Designing a helical binder for a putative glutamine amidotransferase

A binder that settles onto exposed loops faces a chemical trade-off. Covering nonpolar side chains releases water, but any backbone carbonyl, hydroxyl or carboxylate covered along with them loses its water partners and needs new ones. This site, on a bacterial putative glutamine amidotransferase, mixes both kinds of group across its loops and neighboring helices.

The target sequence is: MKRIGLTQRVDVISNYGERRDAIDQKWCSLLLEMNMLPIPLPNISPSIAFNLFEQLSLDGVILTGGNSLSHLDVLASDLAPERDAFELALIEYALNNKIPIFGVCRGMQIINYYFKGGFEPIDGHIATNHALVNLDTRFNLPENVNSFHKWGISKELLGENLIPIAKNIDDSIEAIIHKEEKIAGIMWHPERVKDFNPLDIKLIERILL

The starting binder, a 66-residue miniprotein, is: KISRAAKARETRQIAEIIMDWAEEGMPERDKEEYRKVLEHKLKEAIEEGADEDLKELLREAIEMLN

The predicted pose of the binder on its target:
Amino acid sequence: MKRIGLTQRVDVISNYGERRDAIDQKWCSLLLEMNMLPIPLPNISPSIAFNLFEQLSLDGVILTGGNSLSHLDVLASDLAPERDAFELALIEYALNNKIPIFGVCRGMQIINYYFKGGFEPIDGHIATNHALVNLDTRFNLPENVNSFHKWGISKELLGENLIPIAKNIDDSIEAIIHKEEKIAGIMWHPERVKDFNPLDIKLIERILL
Amino acid sequence: KISRAAKARETRQIAEIIMDWAEEGMPERDKEEYRKVLEHKLKEAIEEGADEDLKELLREAIEMLN
Repeated sequence: MKRIGLTQRVDVISNYGERRDAIDQKWCSLLLEMNMLPIPLPNISPSIAFNLFEQLSLDGVILTGGNSLSHLDVLASDLAPERDAFELALIEYALNNKIPIFGVCRGMQIINYYFKGGFEPIDGHIATNHALVNLDTRFNLPENVNSFHKWGISKELLGENLIPIAKNIDDSIEAIIHKEEKIAGIMWHPERVKDFNPLDIKLIERILL
Repeated sequence: KISRAAKARETRQIAEIIMDWAEEGMPERDKEEYRKVLEHKLKEAIEEGADEDLKELLREAIEMLN
């Protein structure tokens, strides 16, 4: 089985101030359906994280959704600097070791940030579905996707070496690939469905296999 | 809605996490972005009359990012 690292969000238990690493259980179910070994990754400091990565022998990485990026929303109530630090270290490690990266929602946003891209606020993308406009015929993408985000990326805000492969009708970018590295990102959630979409599975497999 | 005490505790946690990252070596681009976060939290702490030790911690964290 391919060993796939999964990043985790930070949930703060307000009564006690306890910070917990957490992940939607559907991620493990999705990876197991693809015959991939899910390995949840703790949000530890970058200096320790590189030793962890060496010992795990990851074959691929999924950057999951959740916490707002501090780089995009300084006012967000769910900022997690330890997650930001860990995921930036993970992206750097994966690139240096030719490990494929697939980003989902926040995961696409942090890929864009890593490649020096930017963000803008958008309306009408929270708790809704919308149509995709496919921008790249090499990919067979869903016609409609869920949406749970309030920050978007226009073409002008794409990071270096990132290519848009899908957008919404309002021109916000919904999916990207890297020109040369095995890196992709999507703004929708393949895990937040009752039955996993075969087109989502094929896209993830195309990047991680 | 979060209580004042819980908000102050979380703000302290964020500042301390950022300070730990800065001590390990934080890239300049990330310093610029996290300074904005800390400056906003300091502004809120002043407006809300937070404890002096929290405000001083935030000032120290900002200074570490200079």

Every structure and effect described here is computed, with effects resting on how a structure prediction model rates the interface, and none is measured.

The binder uses two helices. The first runs from the target's Ser14 and Arg19 across Pro81, Ala85 and Leu88 to Ser47. The second reaches from the target's Tyr113 along the loop spanning Ser70 to Leu79. Each candidate carries one or two binder substitutions and is compared with the running best, initially the starting design.

The first candidate, V37M, is computed to be unfavorable. The binder's Val37, on the second helix, rests against the target's Val74 and Leu79, and methionine touches the same pair. The longer, more flexible chain may cost more to hold still while finding no new partner, though the contacts alone do not explain the loss. The starting design remains the running best.

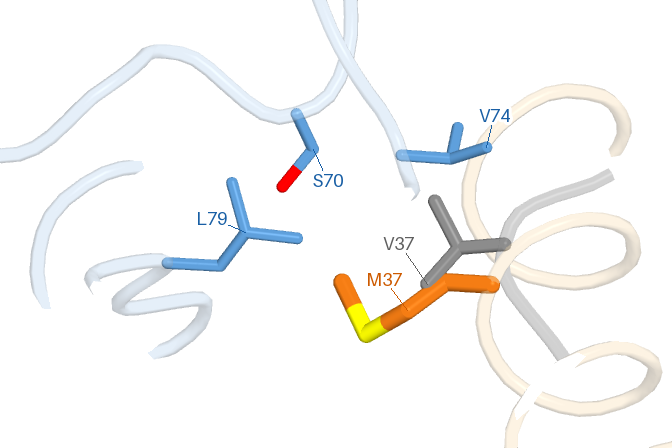
V37M is shown near the target's Ser70, Val74 and Leu79, with the old side chain in gray, the new one in orange and target residues in blue. These views use one predicted model apiece and draw its polar contacts as dashes; only those that persist from model to model count as bonds in the text.

With E10F/K41R, predicted binding is improved. On the first helix, Glu10 only grazes the target's Val12, Arg19 and Ser77, whereas phenylalanine lies against Val12, Ser77, Asp78 and Leu79. On the second, Lys41 has no lasting partner, whereas arginine hydrogen-bonds to the backbone of the target's Val74, Leu75 and Ala76 and leans on Leu75. Nearby, the binder's Val37 gains the target's Ser70 and its His40 gains Val74, while its Asp30 loses a hydrogen bond to the target's His71.

Both changes make chemical sense: an aromatic ring covers nonpolar surface, and a guanidinium group can donate to several carbonyls at once. Because they arrive together, neither can claim the gain alone. Both are carried forward.

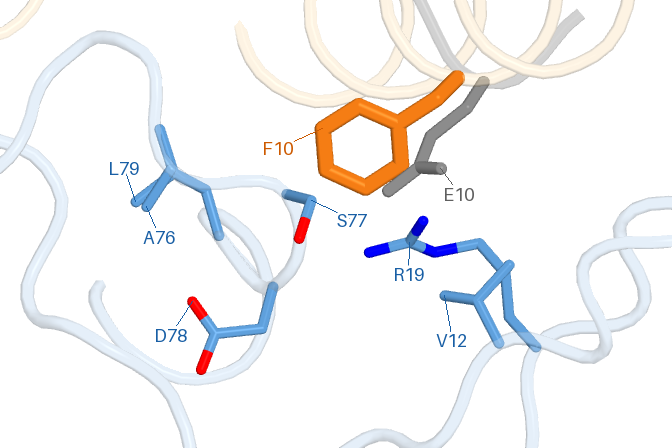
E10F is shown with the target's Val12, Arg19, Ala76, Ser77, Asp78 and Leu79.

I14F is predicted to diminish binding. Ile14, on the binder's first helix, sits on the target's Pro81, and phenylalanine adds Leu79. However, the binder's Phe10 loses the target's Ser77 and Asp78, and its Arg9 loses a hydrogen bond to the target's Ser14 backbone, although its Gln13 gains packing on Gly17. Two rings one helical turn apart may crowd each other, so isoleucine stays.

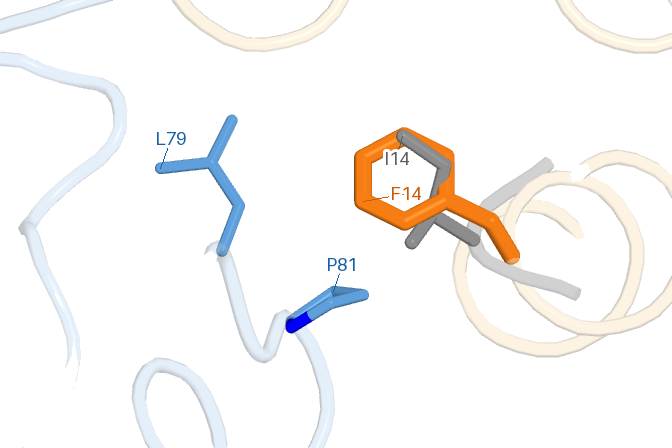
I14F is shown beside the target's Leu79 and Pro81.

For R41H, computed binding goes down sharply. The binder's Arg41 bonds to three consecutive backbone positions of the target's loop, and with histidine the model cannot place the binder confidently, leaving no new contacts to read. Histidine is shorter and mostly uncharged, and probably cannot span the same carbonyls.

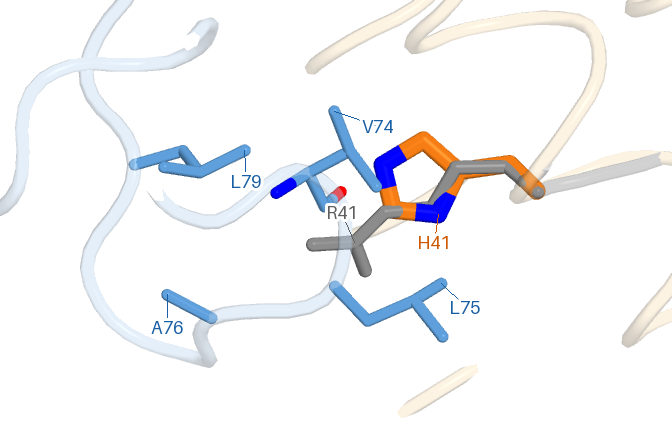
R41H is overlaid on the earlier design's pose, with the target's Val74, Leu75, Ala76 and Leu79.

V37M, now made in the E10F/K41R background, is predicted to boost binding. Here the binder's Val37 touches the target's Ser70 and Val74, and methionine keeps both while extending to Leu79. This time the extra length reaches an additional partner. The earlier pair of substitutions may have shifted how the loop meets the helix, which is a reason to retest a rejected substitution once its surroundings change. Met37 joins the running best.

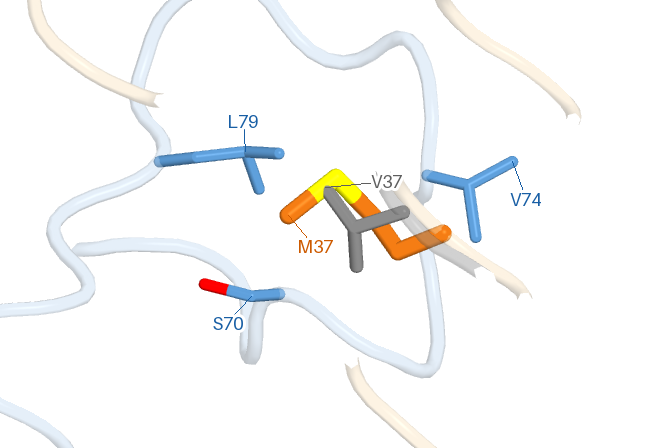
V37M is shown with the target's Ser70, Val74 and Leu79.

The predicted effect of H40R is negative. At this second-helix position, histidine and arginine both rest on the target's Val74, so the added charge finds no partner. Farther away, the binder's Trp21 loses the target's Leu88. A compact ring may suit the valine better than a long chain does, but the local contacts do not settle the cause. His40 is retained.

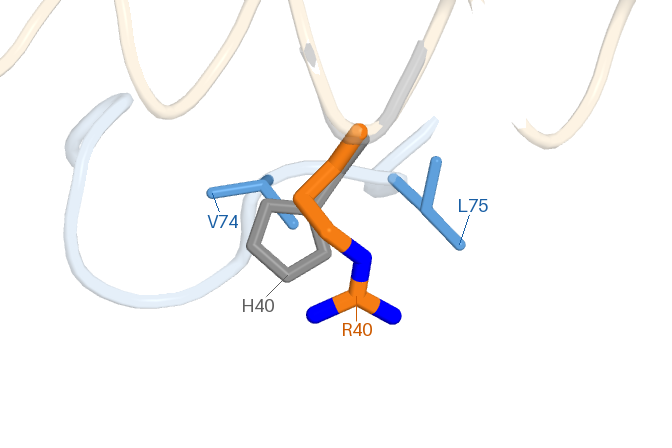
H40R is shown next to the target's Val74 and Leu75.

R9E/R41Q is computed to be strongly unfavorable. In the running best, Arg9 hydrogen-bonds to the target's Ser14 backbone and lies against Tyr16, while Arg41 holds the Val74 to Ala76 backbone. The candidate yields no trustworthy binding geometry. Glutamate cannot donate to a carbonyl, and glutamine has less reach and fewer donors than arginine. Either substitution could be responsible, and neither is kept.

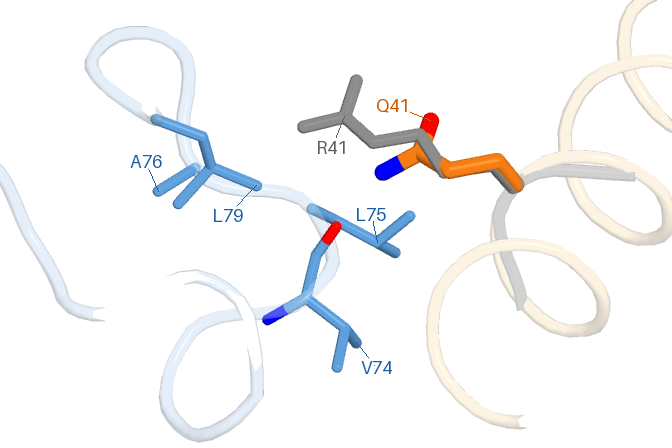
R41Q is superimposed on the earlier design's pose, near the target's Val74, Leu75, Ala76 and Leu79.

With I18Y, predicted binding is greatly reduced. The binder's Ile18 is one of three first-helix isoleucines gathered around the target's Pro81, and with tyrosine the position of the binder becomes uncertain. A plausible reading is that this closely packed spot has no room for a large ring and its hydroxyl.

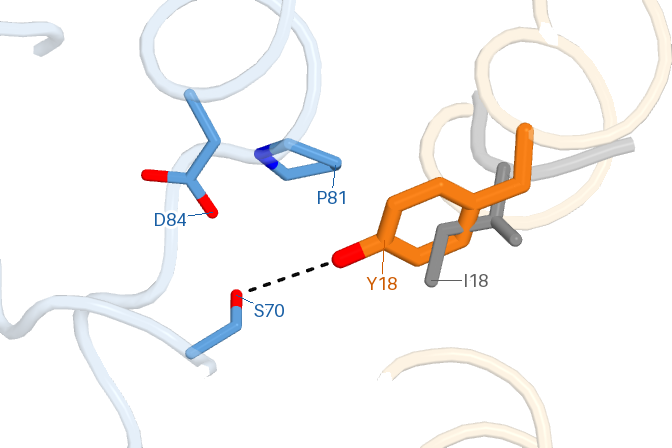
I18Y is shown with the target's Ser70, Pro81 and Asp84.

F10D sends computed binding far down. The binder's Phe10 covers the target's Val12, Ser77, Asp78 and Leu79, and the aspartate variant has no reliable docked arrangement. It removes the ring and would put a negative charge near the target's Asp78. The starting design tolerates glutamate here in a different background, so lost packing and the shorter chain may matter as well as charge. Phe10 stays.

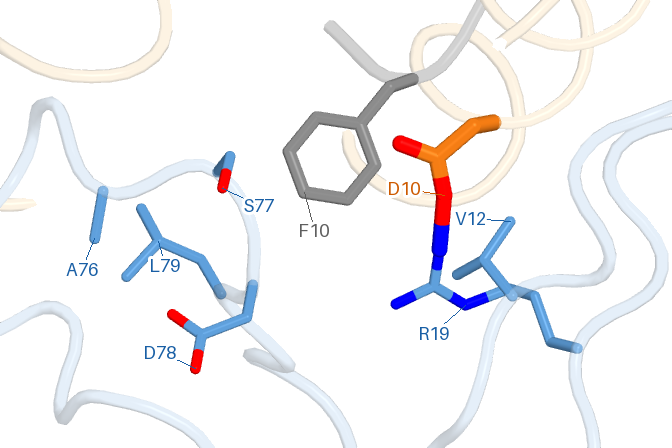
F10D is shown among the target's Val12, Arg19, Ala76, Ser77, Asp78 and Leu79.

E44M leaves predicted binding essentially unchanged. Glu44, farther along the binder's second helix, touches the target's Leu75, as does methionine. The binder's Asp30 gains packing on the target's Tyr113, while its Arg41 loses the bond to the Leu75 backbone. Glutamate's methylene groups may already supply what this edge contact needs. The running best keeps Glu44.

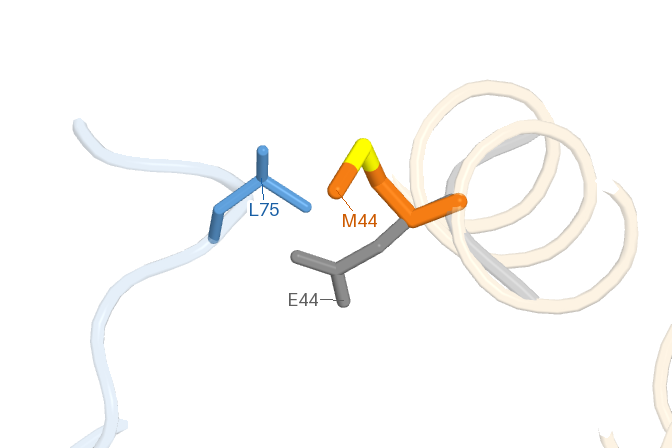
E44M is shown beside the target's Leu75.

H40A is predicted to diminish binding. Where the binder's histidine rests on the target's Val74, alanine only brushes Val74 and Leu75. The binder's Met37 also loses Ser70 and its Arg41 loses the Leu75 backbone bond, although its Tyr34 gains the target's Pro81. The ring may help steady the loop for its neighbors, so the substitution is dropped.

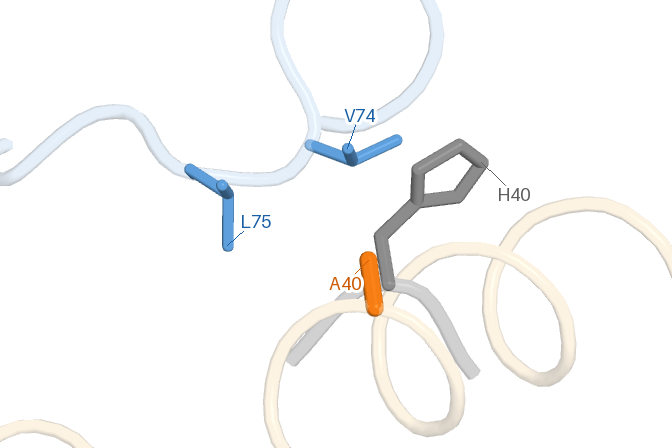
H40A is shown with the target's Val74 and Leu75.

For H40Q/E44Q, computed binding goes down. The two glutamines touch the target's Val74 and Leu75 respectively, just as the binder's His40 and Glu44 do, so the contacts offer no explanation. The result fits a preference for the histidine ring at position 40, but a contribution from E44Q cannot be excluded. Neither is adopted.

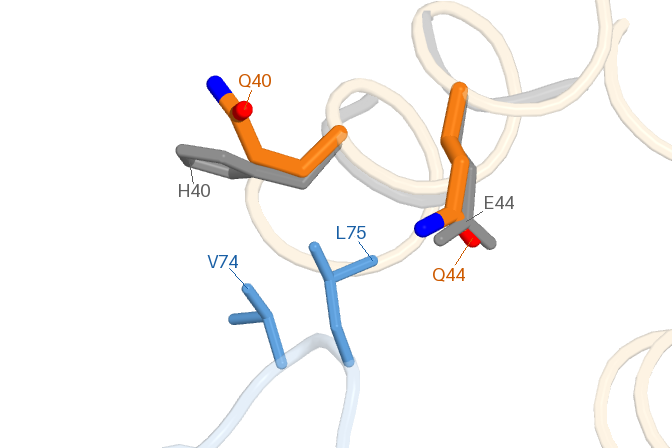
H40Q/E44Q is shown alongside the target's Val74 and Leu75.

W21Q has a large negative predicted effect. Trp21, on the binder's first helix, covers Ala85 and Leu88 on a target helix, and with glutamine no dependable complex emerges. A smaller, polar amide is presumably a poor replacement for the broad indole face on this nonpolar patch.

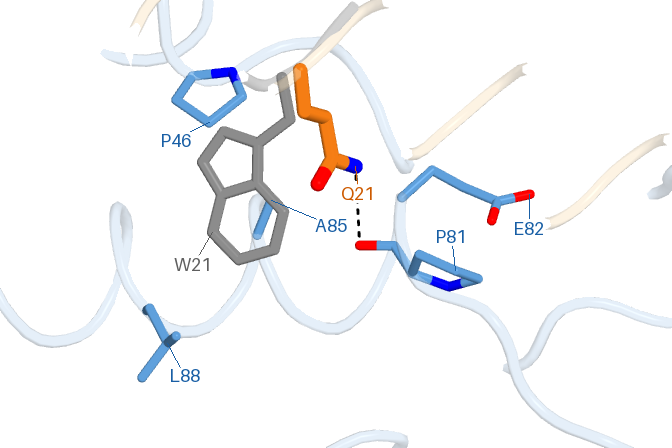
W21Q is shown with the target's Pro46, Pro81, Glu82, Ala85 and Leu88.

With D30I, predicted binding is sharply reduced. Asp30, early in the binder's second helix, hydrogen-bonds to the target's Tyr113, while isoleucine can only lie against it. Losses extend along the helix: Tyr34 lets go of its packing on the target's Asp84, Met37 of Ser70, and Arg41 of the Leu75 backbone. The hydrogen bond may help position the whole helix, and Asp30 remains.

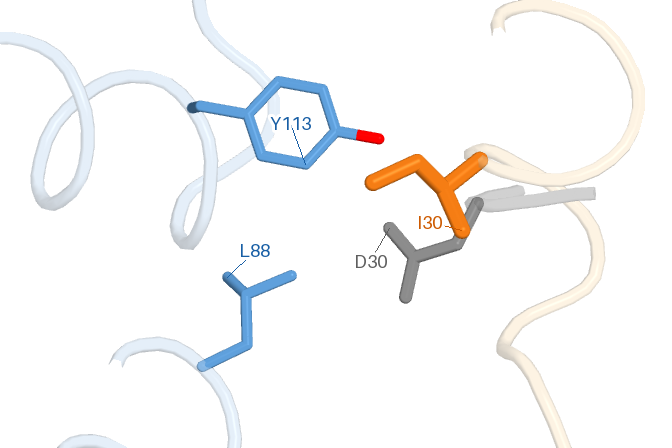
D30I is shown near the target's Leu88 and Tyr113.

E24D/R41D is computed to be highly unfavorable. Glu24, on the binder's first helix, hydrogen-bonds to the target's Ser45 and Ser47, and Arg41 bonds to the loop backbone. With both replaced, the model finds no convincing placement. A carboxylate facing backbone carbonyls is a likely problem, consistent with the other replacements of Arg41, but this pair cannot reveal what E24D does alone. The running best stands.

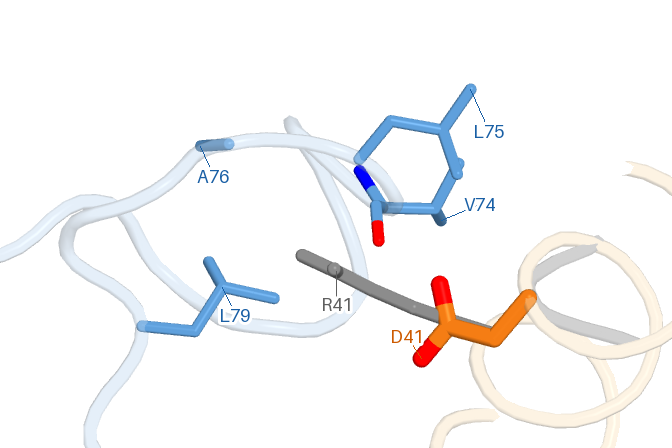
R41D is laid over the earlier design's pose, with the target's Val74, Leu75, Ala76 and Leu79.

R29L is predicted to diminish binding greatly. The binder's Arg29, on the second helix, hydrogen-bonds to the target's Tyr113 backbone and lies along Tyr113 and Lys116. The leucine variant cannot be positioned with confidence. Leucine offers nonpolar surface but lacks the reach and donors that this spot appears to need, so arginine is kept.

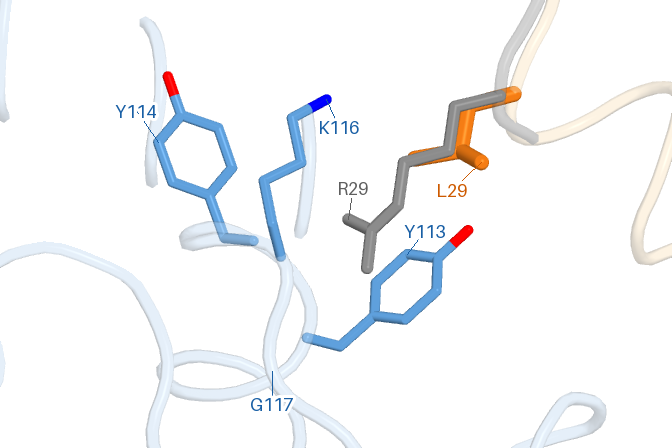
R29L is shown with the target's Tyr113, Tyr114, Lys116 and Gly117.

With E24D alone, computed binding goes up. The binder's glutamate bonds to the target's Ser45 and Ser47, whereas aspartate engages both the side chain and the backbone of Ser47. The binder's Arg29 gains a salt bridge with the target's Glu92 and packing on Tyr114, and its Tyr34 gains a hydrogen bond to His71. The shorter chain may let this end of the binder settle more closely. The result also suggests that R41D drives the loss in the earlier pair. Asp24 is carried forward.

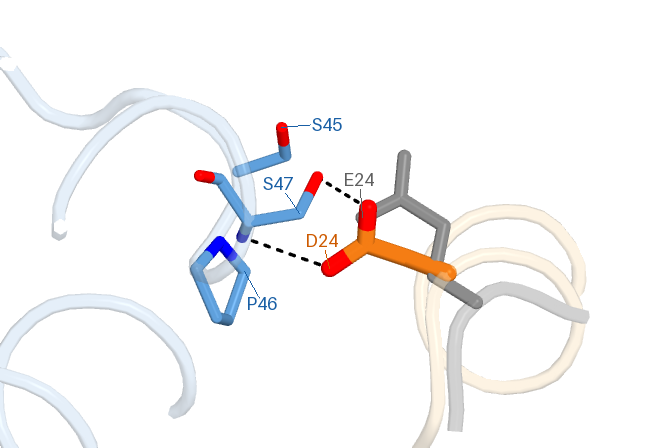
E24D is shown beside the target's Ser45, Pro46 and Ser47.

The best design overall carries E10F/E24D/V37M/K41R. Its interface is modelled with confidence, and its predicted binding is greatly improved over the start.

Its sequence is: KISRAAKARFTRQIAEIIMDWAEDGMPERDKEEYRKMLEHRLKEAIEEGADEDLKELLREAIEMLN

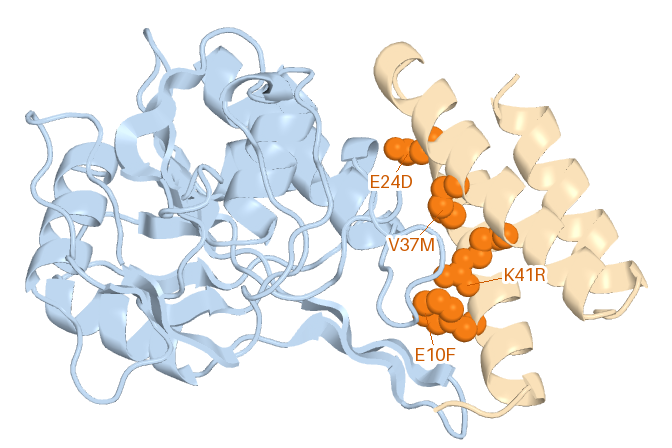
The whole final complex is shown with the target in pale blue, the binder in pale orange and the side chains that differ from the start as orange spheres.

For this target, the predictions favor a nonpolar first-helix face with closely matched sizes: phenylalanine at binder position 10 against the target's Val12 and Leu79, isoleucines at 14 and 18 around Pro81, and tryptophan at 21 over Ala85 and Leu88. On the second helix they favor histidine at 40 against the target's Val74, and methionine at 37 when Phe10 and Arg41 are present. Position 44 accepts glutamate or methionine.

Around that packing, the predictions favor specific polar partners: arginine at 41 for the target's Val74 to Ala76 backbone, arginine at 29 near Glu92 and Tyr114, aspartate at 30 for Tyr113, and aspartate at 24 for Ser47. The binder's Arg9, Gln13 and Tyr34 also form hydrogen bonds, though none is tested alone. The changes to avoid are aromatic rings at 14 and 18, small polar side chains at 10 and 21, shorter replacements for Arg41, and nonpolar replacements at 29 and 30.